Mutations in a nanobody designed against the toxin RelE

The starting design was a nanobody (VHH) modelled with all three complementarity-determining regions (CDRs) against a largely helical surface of its target, the addiction module toxin RelE from Thermodesulfobacteriota. All structures were computer models, and effects on binding were predicted from them rather than measured.

Target sequence: MLRIFKTKWFSRFAQREGLANDKLLEALREIEHGLIDADYRGGLLKKRIAREGSGKSGGFRTIIAYRSETRCVFMFAFVKQDKANLNKSEVVEYRTAADIYL

Starting nanobody sequence: EVQLVESGGGLVQAGDSLRLSCTASGRISDIATTAWFRQAPGKEREFVSVIIDAFGYTDYADSVRGRFSISADSAKNTVYLQMNSLKPEDTAVYYCAVVNRPLFDLRRLPGPYDHWGQGTQVTVSS

Backbone model:
Amino acid sequence: MLRIFKTKWFSRFAQREGLANDKLLEALREIEHGLIDADYRGGLLKKRIAREGSGKSGGFRTIIAYRSETRCVFMFAFVKQDKANLNKSEVVEYRTAADIYL
Amino acid sequence: EVQLVESGGGLVQAGDSLRLSCTASGRISDIATTAWFRQAPGKEREFVSVIIDAFGYTDYADSVRGRFSISADSAKNTVYLQMNSLKPEDTAVYYCAVVNRPLFDLRRLPGPYDHWGQGTQVTVSS
Repeated sequence: MLRIFKTKWFSRFAQREGLANDKLLEALREIEHGLIDADYRGGLLKKRIAREGSGKSGGFRTIIAYRSETRCVFMFAFVKQDKANLNKSEVVEYRTAADIYL
Repeated sequence: EVQLVESGGGLVQAGDSLRLSCTASGRISDIATTAWFRQAPGKEREFVSVIIDAFGYTDYADSVRGRFSISADSAKNTVYLQMNSLKPEDTAVYYCAVVNRPLFDLRRLPGPYDHWGQGTQVTVSS
């Protein structure tokens, strides 16, 4: 049975940005079908979640720890104007976090 | 510029408790990593404890696990180290260190930390 979690940071972010749980569940269904925006290995992935009013260029880039049929942890997020991808050192840190959470 | 001030050190007896504080001035990221290190005379600086509060993560060196507890009060820009059941081998200068990003992998290494306090002496007599 898949269990779904948000980090303390992600919960605050979702509340602040009005990111509802139904959008997270949509993202999870897409992830389960292999529709992801980046695979950082070790269960760490990037998934875009549509942002209300964002149009063609917007949306949240979420950083997720995922293990099929076991656990999904929404860890961190950013918007495209601030950041496009994790850099190498960030990938190492969040992959280690994924090992801890999964 | 971030500046860190440790406080709460002192001379105590074995078995006593102390609470150290690390208060930051300047900008601290909400995803910052804060750690305590210590250095005893003639020894290298060693990891004690770390908190990445935004992610609910804490870690401890094996020598202090179960006796020490790290916590954060973001309203006061302060991280605490509660030290219970102190032993003479806990005698050291205690330093807090911070970096404005999460350090899950490198959390125990001093190098990645950008800002350091001047230290507070803890002396535990038998």

Residues were numbered sequentially along each chain, not by an antibody scheme, and belong to the nanobody unless assigned to the target. In CDR1, Asp30 hydrogen-bonded to target Trp9, and Ile31 lay against target Trp9 and Phe76. In CDR2, Asp53 formed a salt bridge with target Lys8, Ala54 made a backbone hydrogen bond with target Trp9, Phe55 contacted target Thr7, Tyr94 and Tyr101, and Tyr57 rested on target Ile100. In CDR3, Pro102, Phe104 and Asp105 covered the helical stretch of the target from Val92 to Ala97. Each mutant was made from, and compared with, the best design so far.

1. The mutant p.Arg101Lys/p.Pro102Trp/p.Leu106Met was predicted to weaken binding greatly. Pro102 had sat against target Tyr94, whereas Arg101 and Leu106 had only grazed target Glu93. The mutant could not be placed reliably, so its contacts were unknown. A bulky indole may not have fitted where the compact proline lay, although the mutations were not tested separately.

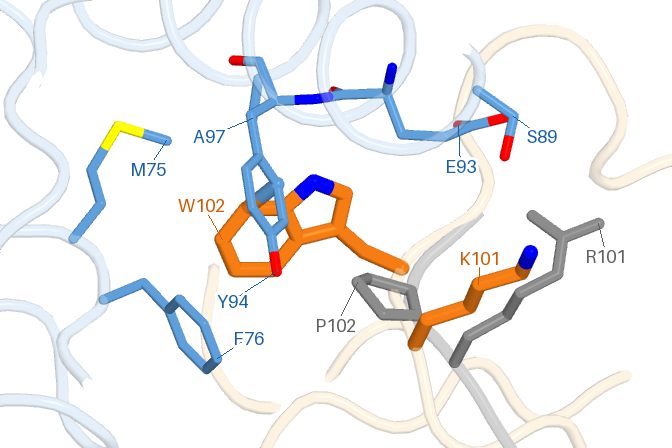
Mutations p.Pro102Trp/p.Arg101Lys near target Glu93 and Tyr94, with old side chains in gray, new ones in orange and target residues in blue. Throughout, dashed lines are the polar contacts of just the one model drawn; the discussion ignores those that don't recur across predictions.

2. Binding was also predicted to weaken sharply with p.Asp30Thr/p.Ala54Asp/p.Phe104Trp. Asp30 and Ala54 had both bonded to target Trp9, and Phe104 had lain across target Glu93, Thr96 and Ala97. No dependable model of the complex emerged. A charge beside the target's tryptophan and a larger ring against its helix were both plausible liabilities.

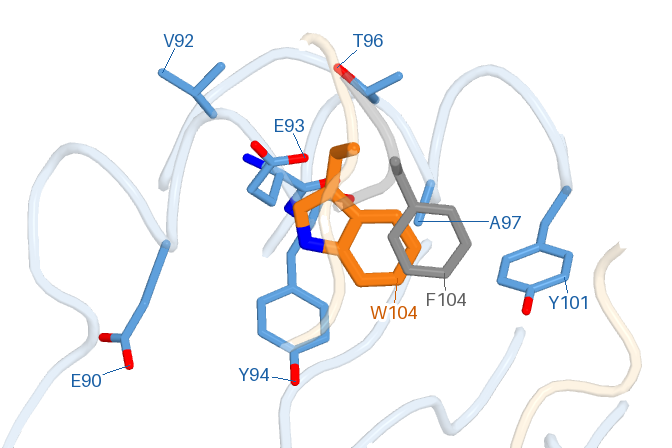
Mutation p.Phe104Trp, overlaid on the earlier design's pose, beside target Glu93, Thr96 and Ala97.

3. The combination p.Ile31Phe/p.Tyr57Phe/p.Asp105Ala was predicted to weaken binding, leaving the starting design in place. Both new phenylalanines kept their predecessors' packing partners. Ala105 retained the backbone hydrogen bond to target Glu93 but lost the packing against target Val92 and the hydrogen bond to target Thr96. Asp30 also lost its bond to target Trp9. Shortening the side chain at position 105 may therefore have contributed.

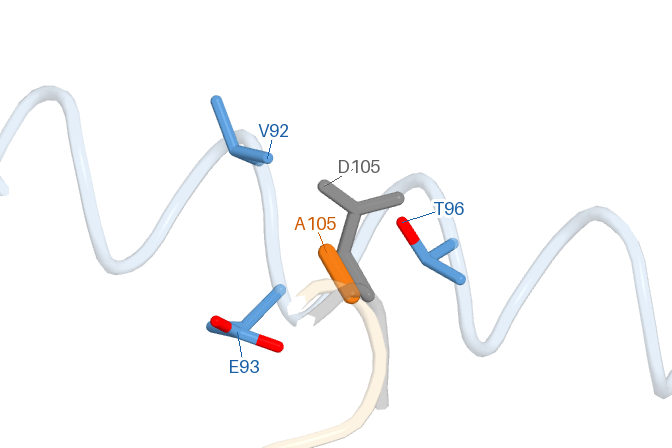
Mutation p.Asp105Ala beside target Val92, Glu93 and Thr96.

4. The mutant p.Ala54Gly/p.Gly56Asp/p.Leu106Tyr was predicted to strengthen binding and became the best design so far. Gly54 gave up alanine's packing against target Trp9 but now made backbone-to-backbone hydrogen bonds with target Lys8 as well as Trp9. Asp56 bonded to the backbone of target Lys8, where glycine had made no lasting contact, while Tyr106 remained peripheral. Elsewhere, Phe55 gained packing against target Met75 and Phe76, and Asp30 lost its hydrogen bond. Removing the methyl group at position 54 may have let CDR2 settle closer, though no single mutation could be credited.

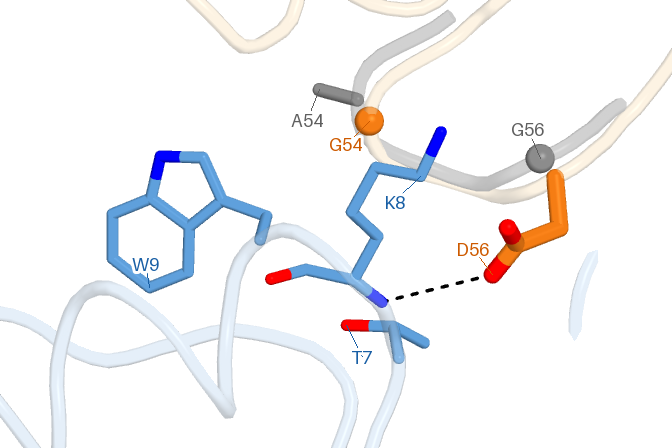
Mutations p.Ala54Gly/p.Gly56Asp beside target Thr7, Lys8 and Trp9.

5. With p.Ile31Asn/p.Tyr57Phe, binding was predicted to weaken markedly. Asn31 still touched target Trp9, but neither it nor Phe55 packed against target Phe76 any longer. Phe57 stayed on target Ile100, and Asp56 gained a salt bridge with target Lys8. Reduced nonpolar contact or loss of the tyrosine hydroxyl could have outweighed that gain.

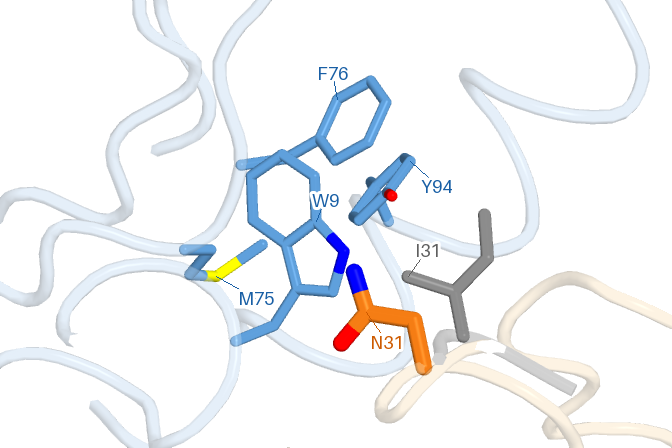
Mutation p.Ile31Asn among target Trp9, Met75, Phe76 and Tyr94.

6. The pair p.Asp56Glu/p.Leu103Ile was predicted to weaken binding greatly. Asp56 had bonded to the backbone of target Lys8, and Leu103 had scarcely reached target Glu93. The mutant's position on the target was uncertain. Glutamate keeps the charge but is longer, and isoleucine branches closer to the backbone, so either could have disturbed local geometry.

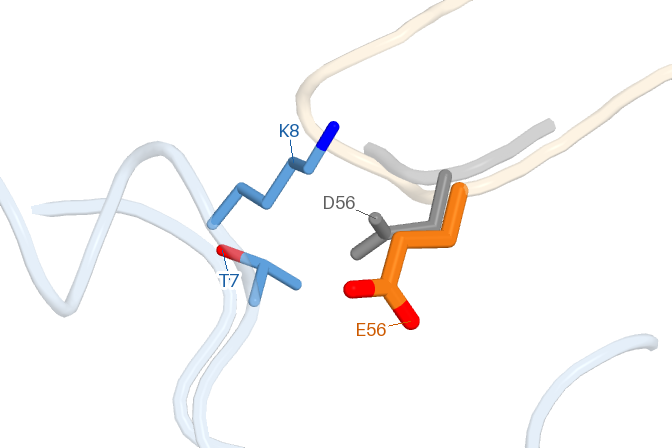
Mutation p.Asp56Glu next to target Thr7 and Lys8.

7. A large weakening of binding was predicted for p.Ile31Asn/p.Asn100Asp/p.Pro110Leu. Ile31 had packed against target Trp9 and Phe76, whereas Asn100 and Pro110 had made no consistent contact. Without a trustworthy model of the mutant complex, lost packing could not be distinguished from an indirect effect on the shape of CDR3.

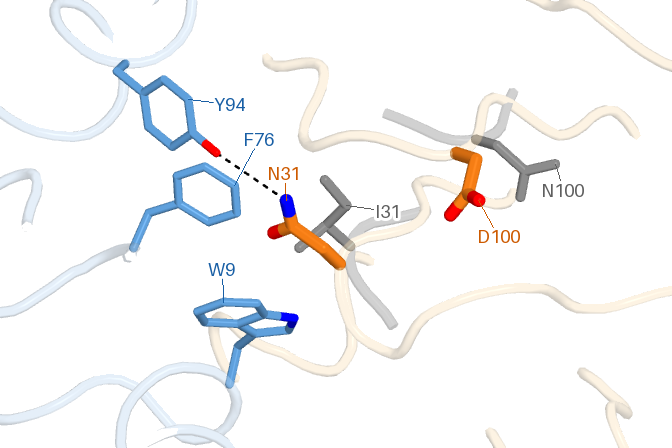
Mutations p.Ile31Asn/p.Asn100Asp with target Trp9, Phe76 and Tyr94.

8. The mutant p.Tyr57Asn/p.Leu103Val/p.Phe104Pro was predicted to weaken binding severely. Tyr57 and Phe104 had both lain against target Ile100, and Phe104 had also covered target Thr96 and Ala97 and bonded through its backbone to target Glu93. No reliable arrangement was found. Both aromatic rings were gone, and proline, which lacks a backbone amide hydrogen, may also have disrupted that bond.

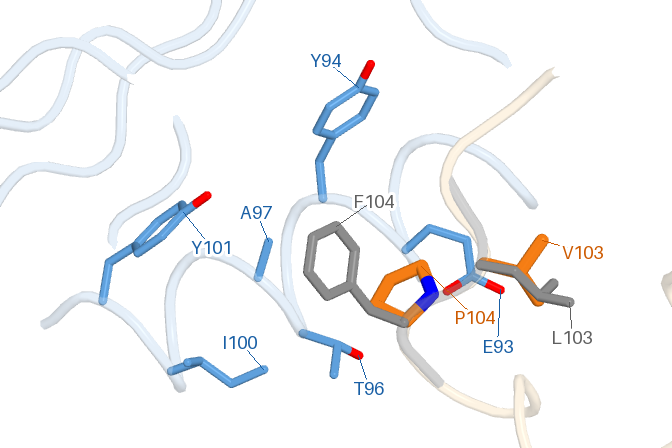
Mutations p.Phe104Pro/p.Leu103Val, overlaid on the earlier design's pose, near target Glu93, Thr96, Ala97 and Ile100.

9. The combination p.Ile31Asn/p.Asp105Tyr/p.Pro110Leu was predicted to strengthen binding and was carried forward. Tyr105 kept aspartate's packing against target Val92 and Thr96 and its backbone bond to target Glu93. Asn31 only brushed the target, and Leu110 made no stable contact. Phe55 exchanged target Phe76 for target Trp9, and Asp56 traded its bond to the backbone of target Lys8 for a salt bridge with that residue. Mutant 7 had shared the mutations at positions 31 and 110, so the difference between the two lay in gaining Tyr105, keeping Asn100, or both. A neutral ring plausibly covered the helix better than a carboxylate did near the target's acidic Glu93.

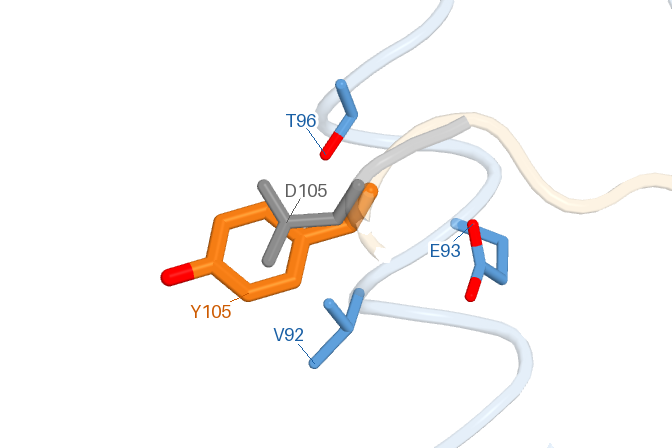
Mutation p.Asp105Tyr beside target Val92, Glu93 and Thr96.

10. Binding was predicted to weaken greatly with p.Asn31Trp/p.Phe55Val. Asn31 had been marginal, but Phe55 had nestled among target Thr7, Trp9, Met75 and Tyr94. The mutant could not be positioned with confidence. Valine was probably too small to span those residues, and tryptophan may have crowded the adjoining space.

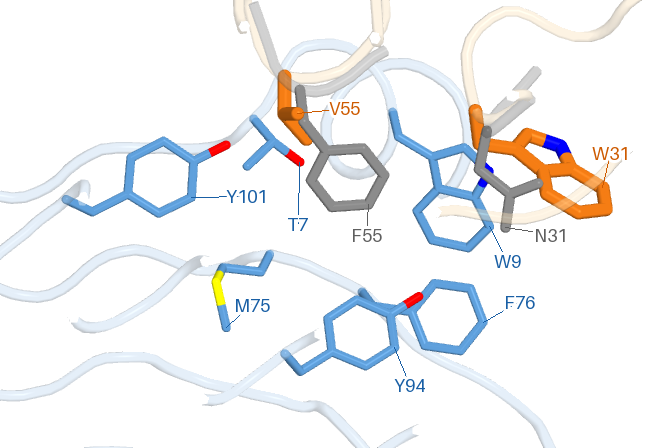
Mutations p.Phe55Val/p.Asn31Trp, overlaid on the earlier design's pose, among target Thr7, Trp9, Met75, Phe76 and Tyr94.

11. The mutant p.Tyr57Phe/p.Pro102Ile/p.Leu103Phe was predicted to weaken binding substantially. Phe57 and Phe103 made much the same contacts as before, and Ile102 touched target Glu93 in addition to Tyr94. Phe55 moved off target Trp9 and onto target Ala97 and Tyr101, while Tyr105 lost its packing against target Val92 and its bond to target Glu93. Replacing the rigid proline may have reshaped CDR3 at the expense of neighbouring contacts.

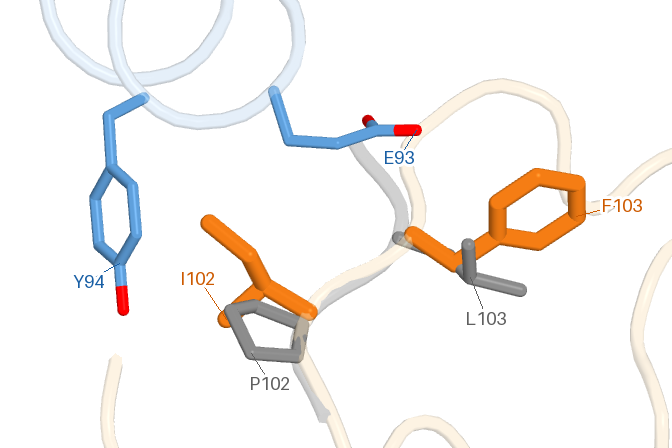
Mutations p.Pro102Ile/p.Leu103Phe beside target Glu93 and Tyr94.

12. For p.Asp30Gly/p.Gly54Ser/p.Arg101Asn, the prediction was much weaker binding. Asp30 and Arg101 had made only glancing contacts, whereas Gly54 had paired with the backbone of target Lys8 and Trp9. The new contacts could not be established. Even a small side chain at position 54 might have hindered that close approach.

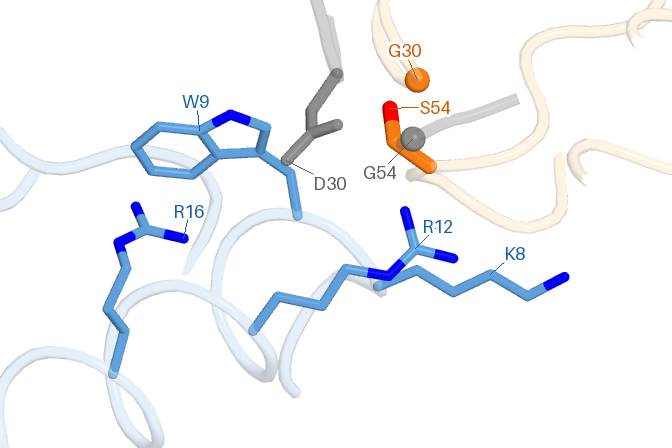
Mutations p.Gly54Ser/p.Asp30Gly near target Lys8, Trp9, Arg12 and Arg16.

13. The pair p.Tyr57Leu/p.Tyr105Asp was predicted to weaken binding sharply. Tyr57 had rested on target Ile100, and Tyr105 on target Val92 and Thr96. No convincing complex was obtained, but the result was consistent with this helix favoring broad aromatic side chains.

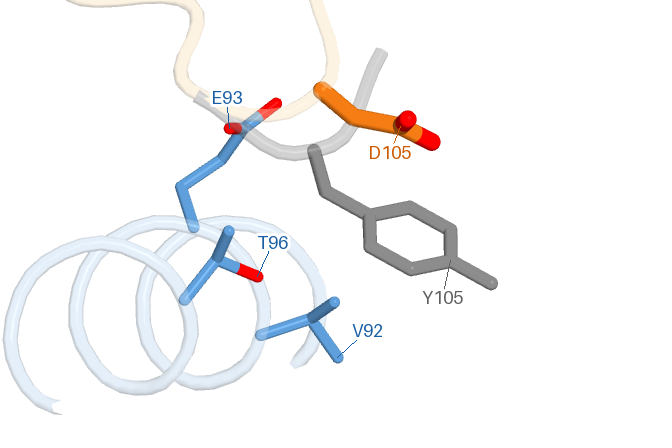
Mutation p.Tyr105Asp beside target Val92, Glu93 and Thr96.

14. Restoring starting residues through p.Asn31Ile/p.Asp56Gly/p.Tyr105Asp was predicted to weaken binding greatly. The mutations removed the carboxylate paired with target Lys8 and the ring lying over target Val92 and Thr96, and the binding mode became uncertain. Any packing that Ile31 might have recovered evidently did not compensate.

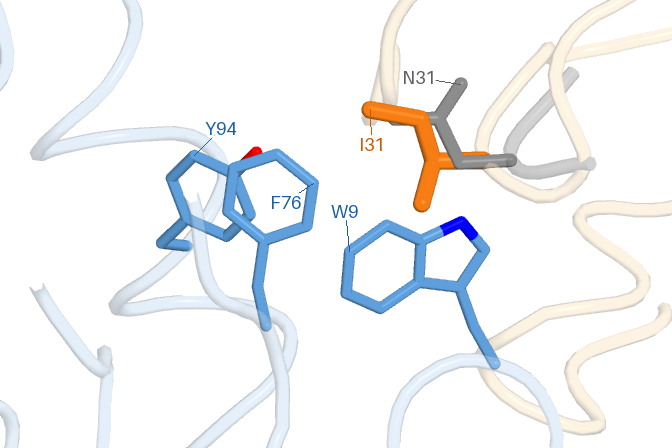
Mutation p.Asn31Ile near target Trp9, Phe76 and Tyr94.

15. Much weaker binding was predicted for p.Asp30Ile/p.Asn31Leu/p.Pro102Trp. Both CDR1 residues had only skimmed the target, while Pro102 had packed against target Tyr94. As with mutant 1, which also carried Trp102, no reliable placement resulted. The recurrence suggested that tryptophan was unsuitable there, although it was never introduced alone.

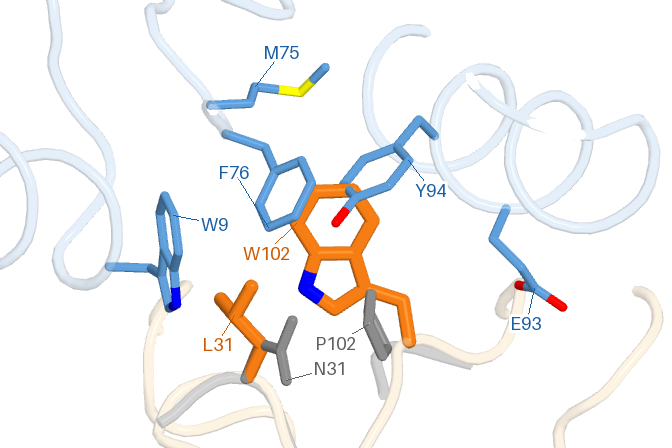
Mutations p.Pro102Trp/p.Asn31Leu, overlaid on the earlier design's pose, near target Trp9, Phe76, Glu93 and Tyr94.

16. The mutant p.Tyr57Leu/p.Tyr105Arg/p.Tyr106Leu was predicted to weaken binding. Leu57 hardly reached target Ile100, and Phe104 shifted from that residue to target Tyr94. Arg105 preserved the contacts of tyrosine, and Leu106 stayed marginal. The loss was smaller than for mutant 13, which also carried Leu57, suggesting that arginine suited position 105 better than aspartate, though position 106 differed too.

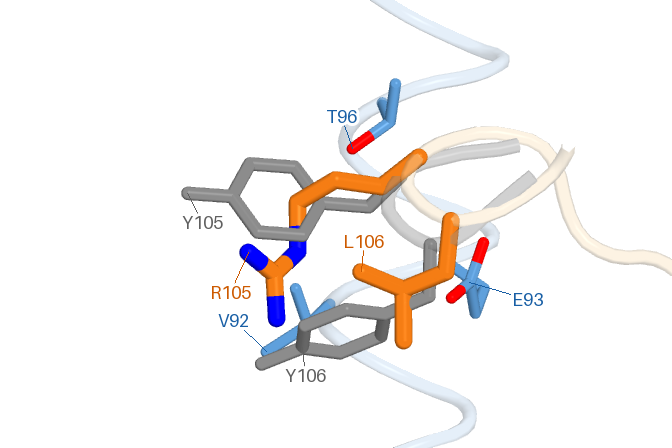
Mutations p.Tyr105Arg/p.Tyr106Leu beside target Val92, Glu93 and Thr96.

17. The pair p.Asp30Phe/p.Val99Ala was predicted to strengthen binding and gave the new best design so far. Asp30 had lightly touched target Trp9, Arg12 and Arg16, whereas Phe30 packed against target Lys8, Trp9 and Arg12. Although this patch is positively charged, its indole and the aliphatic stems of lysine and arginine offer a nonpolar surface, which probably suited the ring. Position 99 had no persistent contact before or after, but an indirect contribution remained possible.

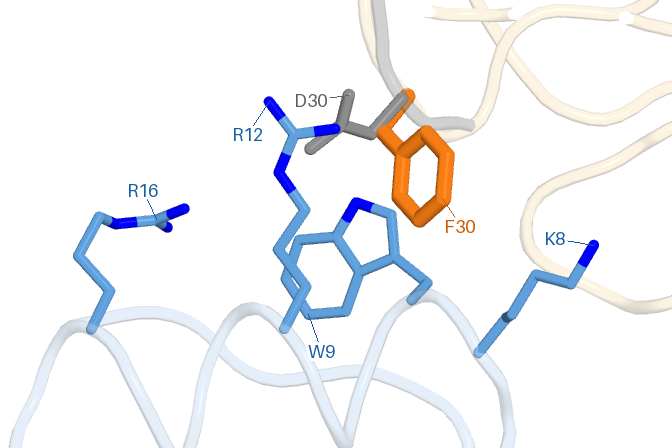
Mutation p.Asp30Phe among target Lys8, Trp9, Arg12 and Arg16.

18. With p.Gly54Asp/p.Phe55Leu/p.Tyr57Ile, binding was predicted to weaken greatly. The original residues had supplied backbone bonds to target Lys8 and Trp9 and aromatic packing that included target Met75, Tyr94 and Ile100. The mutant had no well-defined position on the target. Adding a side chain at position 54 while removing both rings probably spoiled the fit of CDR2.

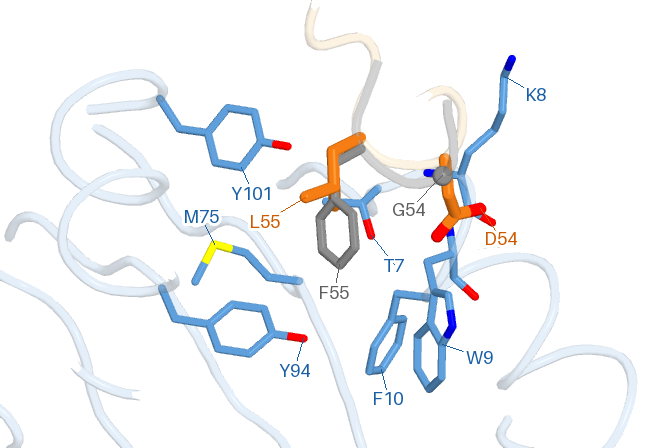
Mutations p.Phe55Leu/p.Gly54Asp, overlaid on the earlier design's pose, near target Lys8, Trp9, Met75 and Tyr94.

The best design overall was mutant 17, which differed from the start by p.Asp30Phe/p.Ile31Asn/p.Ala54Gly/p.Gly56Asp/p.Val99Ala/p.Asp105Tyr/p.Leu106Tyr/p.Pro110Leu. It was predicted to bind far more strongly than the starting design, and its interface was modelled with confidence.

Final nanobody sequence: EVQLVESGGGLVQAGDSLRLSCTASGRISFNATTAWFRQAPGKEREFVSVIIDGFDYTDYADSVRGRFSISADSAKNTVYLQMNSLKPEDTAVYYCAVANRPLFYYRRLLGPYDHWGQGTQVTVSS

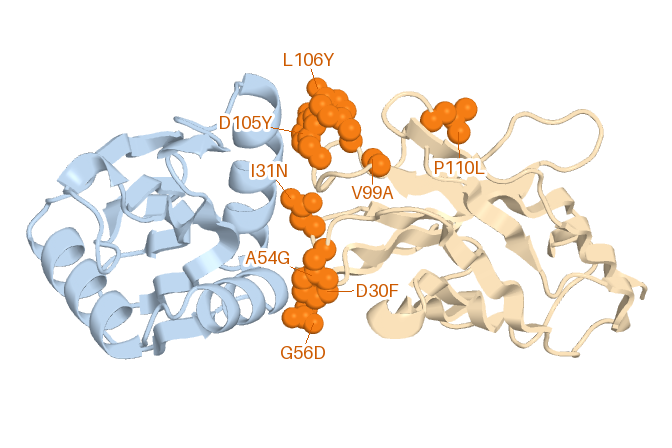
The whole final complex, with the target in pale blue, the nanobody in pale orange and side chains that differ from the start as orange spheres.

Taken together, the predictions favored a binder that held two neighbouring parts of RelE, although every preference was inferred from mutations made in combination. Around target Lys8, Trp9 and Arg12, they favored an aromatic ring at position 30, glycine at 54 for backbone pairing, and aspartates at 53 and 56 to meet the target's lysine. Phe55 linked this region to target Met75 and Tyr94. Along the target helix from Val92 to Tyr101, they favored a compact proline at 102 and aromatic side chains at 57, 104 and 105, with the CDR3 backbone free to bond to target Glu93. They disfavored combinations that put a side chain at 54, lengthened or removed Asp56, enlarged Pro102, replaced Phe55, Tyr57 or Phe104, or returned an acidic residue to position 105.